Student: The target is the catalytic domain of an L,D-transpeptidase from Pseudonocardiaceae.
Its sequence is: MVKPTPCTISDGACIQLSTNQSWVVRGDKIVYGPVPITHGRKGHETPLGDFPVLRKVKNEWSRPYNAPMPWSTYFTESGIAFHEGSLTDPSHGCIHLDPKAAQYYFTNLSIGETVQVVS
The starting design, an 85-residue minibinder, is: SVKLSPAQRQRIIDIYRRYLREMAQASREQQPNRPPPEIDEPEFVRNLEKYSDATLLALLRATLRILRRIAAARGAGRPFPYPPF

Predicted complex (target, then binder):
Amino acid sequence: MVKPTPCTISDGACIQLSTNQSWVVRGDKIVYGPVPITHGRKGHETPLGDFPVLRKVKNEWSRPYNAPMPWSTYFTESGIAFHEGSLTDPSHGCIHLDPKAAQYYFTNLSIGETVQVVS
Amino acid sequence: SVKLSPAQRQRIIDIYRRYLREMAQASREQQPNRPPPEIDEPEFVRNLEKYSDATLLALLRATLRILRRIAAARGAGRPFPYPPF
């Protein structure tokens, strides 16, 4: 079976780190994306694997980096989320999205849905 | 193929609700001058009967690890290092 994304999931979010892209998939079909992303820099790599969406925070703040994280959709135990952020600078692990995409992910991913990160 | 009893399912949900409370508290402590974060707990509760046992187990594993890290940080007198950005 040919998958529509580099991921193996039929439902959820797919992140491909090597190409800086992400998609939302429903029933083995792309319903959103590809959208551009940035991800964790060397020493702060975004982990590979499958992660459940854990919680959402609309107006989040990163205290360690003193920076806003609008439309945060968390999926790792270490506090990595999708959020609105720079698409030109690598992050400290989070997945940066442009404002429209960040809002789409926040609105359309449900708690417990799979986020799959591949290289 | 794991099957959870209704009691086991409720226990996992209670652990997740504790996780949400702990995250809200951590956010308030880091940003006391900002409004409380909007947490998607009501959606989870409304969809309780729709979540598979596998989904609940995945949430359990992640949320238990987070709660343990919070407890360890508090025992060491350190702020929880959250979020990374």
What site does it cover?

Tutor: It spans a target strand carrying L54 and R55, loops around E77 and I111, and a region lined by Y65, H83 and H92. All structures and outcomes here are computed, with no experimental support.

Student: Call the best design so far the reference. What do trial 1's loop substitutions, R34->Q and P84->N, do?

Tutor: They are predicted to be tolerated, without displacing the reference. Q34 loses the arginine's packing against target W61. N84 stays against target I80 and, having the backbone NH that proline lacks, hydrogen-bonds to target G79's backbone. The effects may cancel, or both may be small.

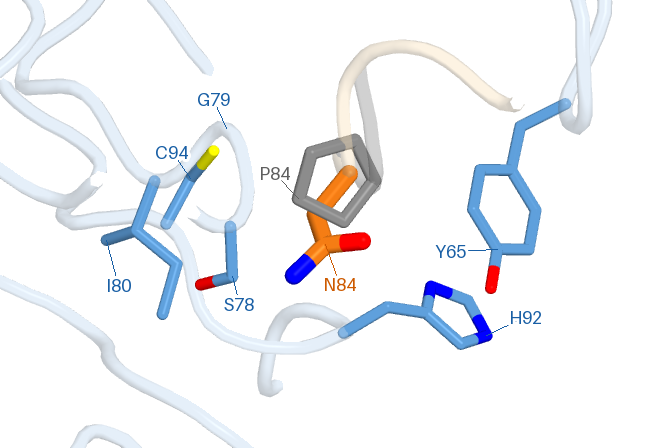
P84->N is shown with the old side chain gray, the new one orange, and target residues including G79 and I80 blue. Only one of the repeated predictions is pictured each time, with dashes for its possible hydrogen bonds; the text goes by what most predictions agree on, which may be fewer bonds.

Student: Trial 2 makes D40->N, in a loop. What happens?

Tutor: Predicted binding is essentially unchanged. D40 only grazes target K56, and N40 brushes target K56, K58 and F106, so this charge seems to matter little.

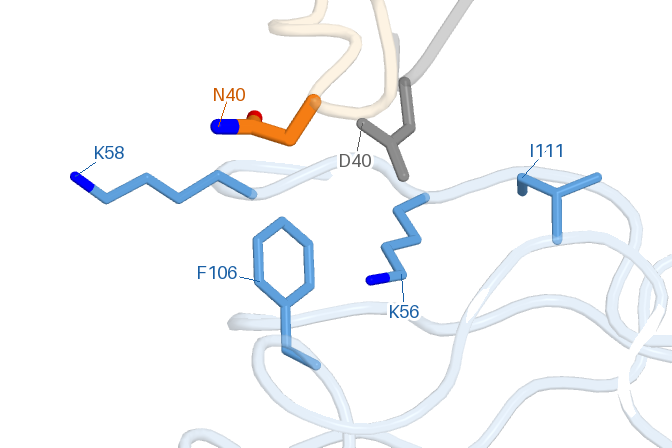
D40->N is shown near target K56, K58 and F106.

Student: And trial 3, M23->Q in helix 1?

Tutor: This is expected to be a far weaker binder. M23 lies against target R55, whereas the variant has no reliable placement. Arginine has a hydrocarbon stem beneath its charged tip, which probably suits methionine better than a polar amide.

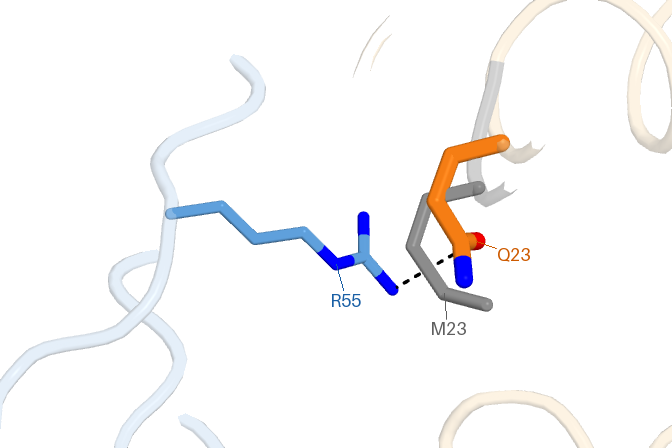
M23->Q is shown beside target R55.

Student: How about L20->F, on the same helix, in trial 4?

Tutor: It is predicted to be severely damaging. L20 also rests on target R55, and with phenylalanine the binder's position becomes uncertain. Both side chains are hydrophobic, so the ring's bulk or shape is the likely problem.

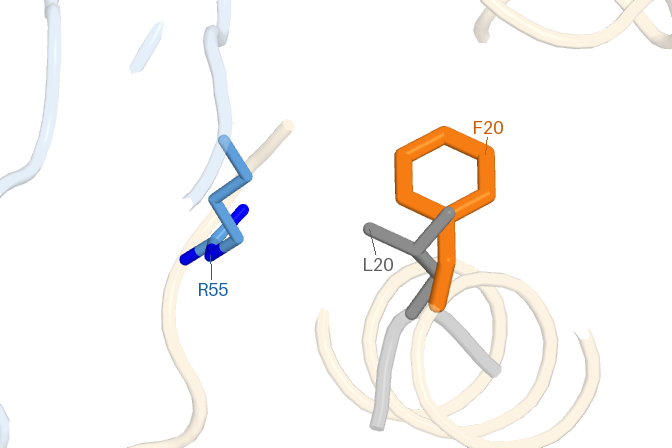
L20->F is overlaid on the reference's pose beside target R55.

Student: Trial 5 stays on helix 1 with Y16->F. How does it fare?

Tutor: The variant is much less likely to bind, by the model. Y16 contacts target L54 and I111 and hydrogen-bonds to the L54 backbone. Phenylalanine lacks only the hydroxyl, yet no convincing complex emerges, suggesting that this bond anchors the helix.

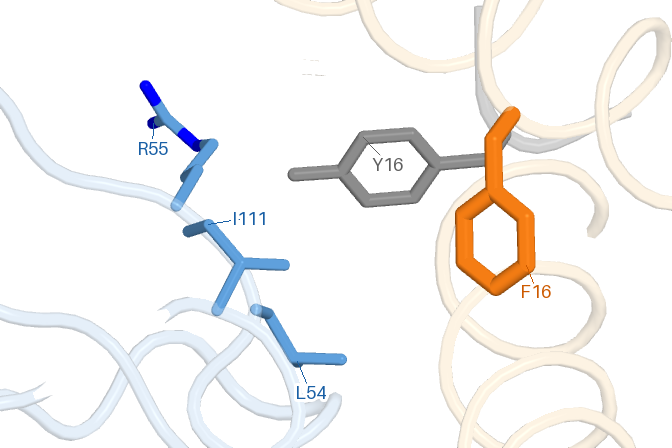
Y16->F is overlaid on the reference's pose near target L54, R55 and I111.

Student: What of trial 6, with Q31->M and P83->M in the loops?

Tutor: The pair is predicted to be tolerated, with no gain. M31 still leans on target W61 but loses glutamine's hydrogen bond to its backbone. M83 keeps target Y74 while giving up W61, M69 and a bond to S62. Those contacts appear dispensable or compensated.

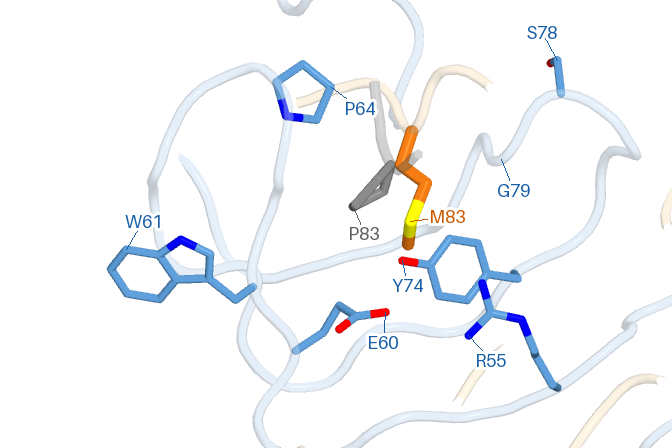
P83->M is shown among target residues including W61 and Y74.

Student: Trial 7 combines Y19->W in helix 1 with F85->A at the tail's end. What follows?

Tutor: Together they are predicted to diminish binding sharply, leaving no dependable pose. Y19 touches target L54 and hydrogen-bonds to R55. Binder F85 nestles among target S62, Y65, A67, M69 and H83, with a backbone bond to H92. Alanine could leave that pocket empty and tryptophan could crowd the strand, but their effects cannot be separated.

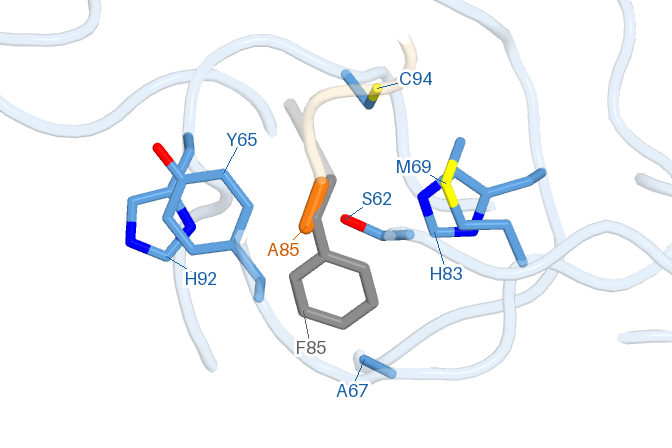
F85->A is shown with target Y65, M69, H83 and H92.

Student: And the loop substitution E38->W, in trial 8?

Tutor: It is expected to give a weaker binder. E38 only skims target K56, V57 and K58, yet the variant cannot be placed with confidence. The contacts explain little, though an acid may suit those lysines better than a bulky ring.

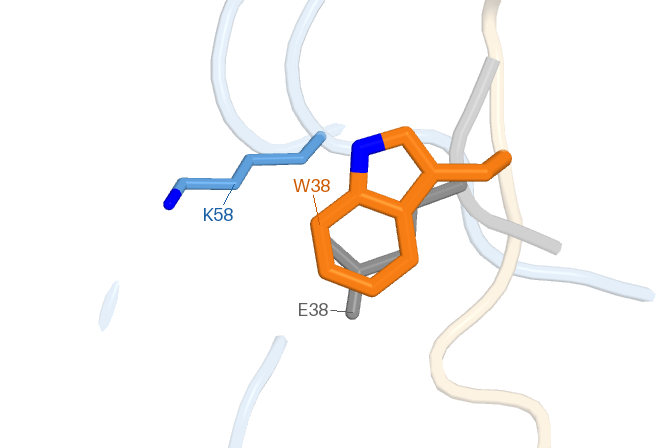
E38->W is shown beside target K58.

Student: What does E43->Q, in helix 2, do in trial 9?

Tutor: The design is about as likely to bind as before, by the model. Neither residue makes lasting contact with the target. The starting design remains the reference.

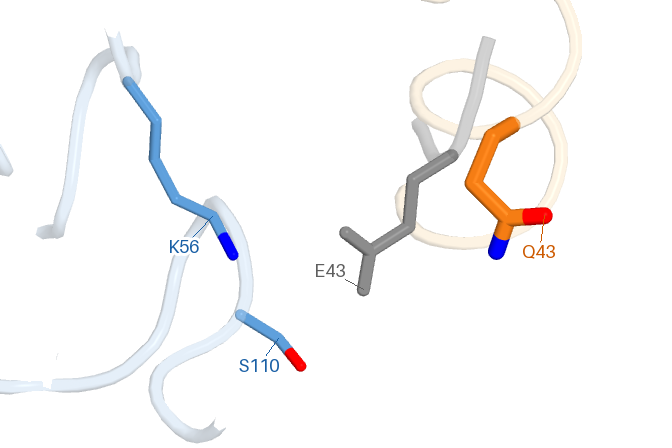
E43->Q is shown with target K56 and S110.

Student: Trial 10 returns to the tail with P84->K. What is the result?

Tutor: It is predicted to boost binding, and this variant becomes the reference. K84 retains proline's packing against target G79 and I80, adds S78, and hydrogen-bonds through its backbone to target S62 and G79. Binder N84 also bonds to G79 in trial 1, alongside another substitution and without net benefit, so that bond alone may be insufficient. Lysine's longer side chain may contribute; no salt bridge appears.

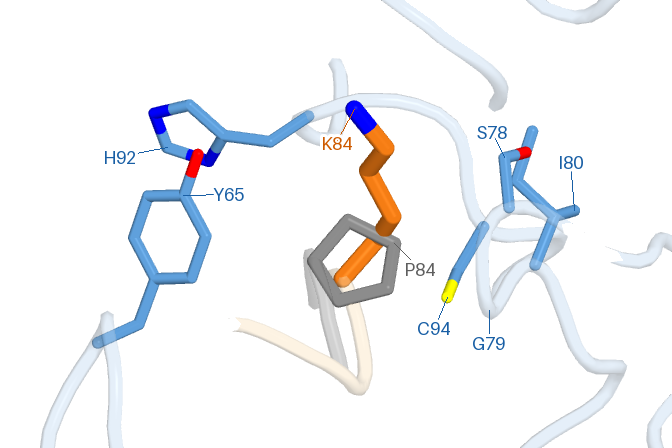
P84->K is shown near target S78, G79 and I80.

Student: How does trial 11, R65->E in helix 3, compare?

Tutor: It is predicted to be highly damaging. Binder R65 forms a salt bridge with target E77, and the variant has no trustworthy pose. Replacing that attraction with two neighboring negative charges is the probable cause.

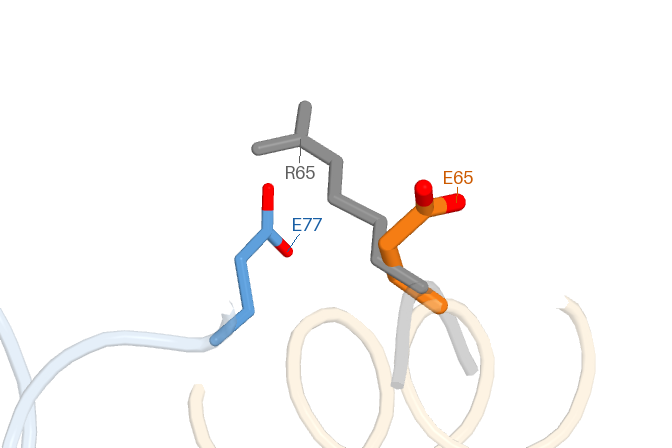
R65->E is shown beside target E77.

Student: And P81->D, in the tail, for trial 12?

Tutor: This is predicted to be advantageous and is carried forward. Proline hardly reaches target P64, whereas aspartate packs against it and forms a salt bridge with target R63, plausibly explaining the gain. Nearby, binder Y82 gains contact with target E77 and a hydrogen bond to the T76 backbone, while binder P83 loses target E60 and Y74.

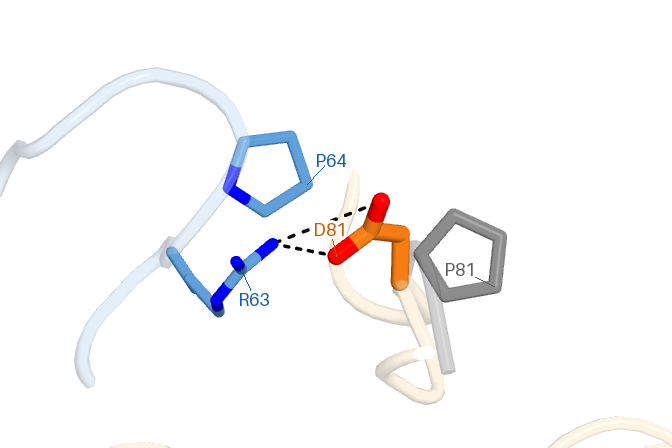
P81->D is shown with target R63 and P64.

Student: Trial 13 pairs N47->Q in helix 2 with Y51->L in the following loop. What happens?

Tutor: The result is expected to be a much stronger binder, and both substitutions join the reference. N47 scarcely meets target S110, but the longer Q47 lies against S110 and I111 and hydrogen-bonds to the I111 backbone. L51 gives up tyrosine's bond to that same backbone and settles against target G112. Farther away, binder P36 and E38 gain backbone bonds to target N59 and K58, respectively. The pair may seat the binder better, though neither substitution can take the credit alone.

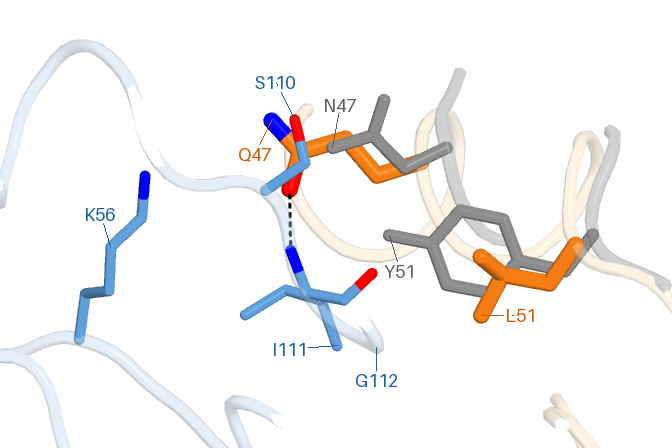
N47->Q and Y51->L are shown near target S110, I111 and G112.

Student: What about the loop substitutions R34->W and P83->I in trial 14?

Tutor: They are predicted to diminish binding and are dropped. W34 keeps target W61, adding P68 and a hydrogen bond to the N59 backbone. I83 keeps proline's packing on target S62 and M69 but loses the bond to S62. Hydrogen bonds from binder E38 to target N59 and binder Y82 to target T76 also disappear. These losses may outweigh the gains, and either substitution could be responsible.

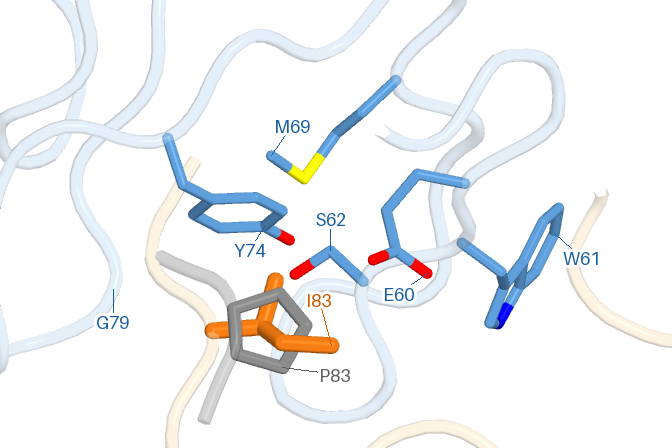
P83->I is shown near target W61, S62 and M69.

Student: Trial 15 makes I39->L, in a loop. How does it do?

Tutor: It is predicted to be tolerated, and the reference stands. I39 sits against target V57, while leucine only brushes target R55, K56 and V57. Close packing here seems unnecessary.

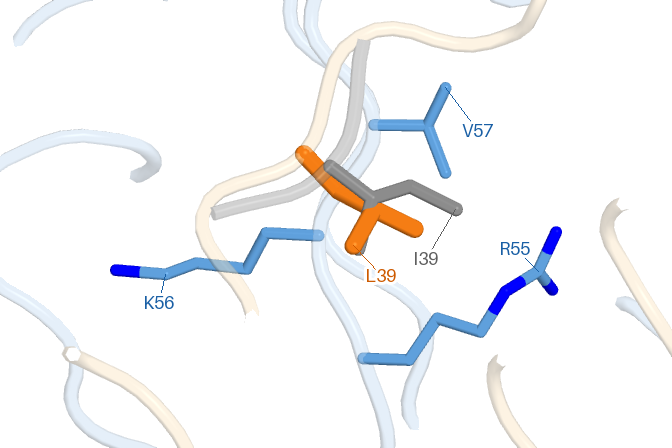
I39->L is shown with target R55, K56 and V57.

Student: And trial 16, with I66->A in helix 3 and D81->P in the tail?

Tutor: That variant is less likely to bind, by the model. A66 still touches target E77, as isoleucine does, but P81 forfeits the salt bridge to target R63, and binder Y82 loses its bond to target T76. This mirrors trial 12, implicating the proline, although the smaller alanine may also contribute.

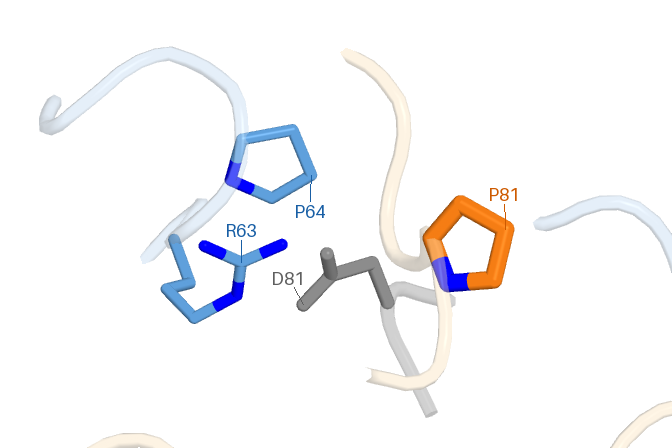
D81->P is shown beside target R63 and P64.

Student: Which design is best overall?

Tutor: The one from trial 13, carrying N47->Q, Y51->L, P81->D and P84->K. It is expected to be a far stronger binder than the starting design.
Its sequence is: SVKLSPAQRQRIIDIYRRYLREMAQASREQQPNRPPPEIDEPEFVRQLEKLSDATLLALLRATLRILRRIAAARGAGRPFDYPKF

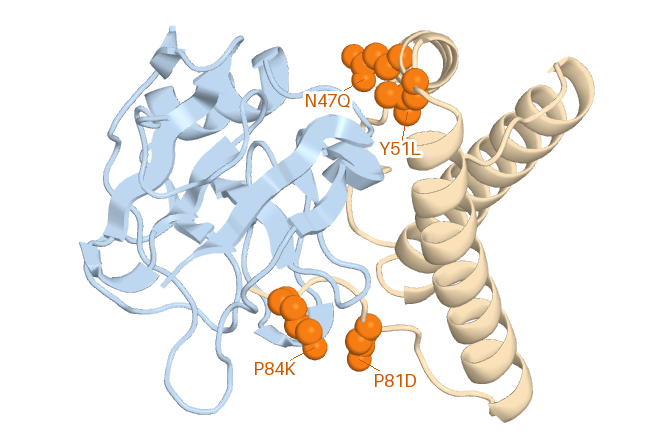
The final complex is shown with the target pale blue, the binder pale orange, and side chains that differ from the start as orange spheres.

Student: So what does this target want from a binder?

Tutor: On helix 1, the predictions favor Y16, whose hydroxyl reaches target L54's backbone, and nonpolar, nonaromatic L20 and M23 against target R55. They favor complementary charges, with binder R65 facing target E77 and binder D81 facing target R63. They also favor Q47 together with L51 along target S110 to G112, and K84 along target S78 to I80. Binder Y19 and the pocket-filling F85 are worth keeping, though the evidence covers them only jointly.

The predictions argue against removing the hydroxyl at binder position 16, placing large rings at 20 or 38, making 23 polar, reversing the charge at 65, or restoring proline at 81. Conservative substitutions at 39, 40 and 43 are predicted to make little difference.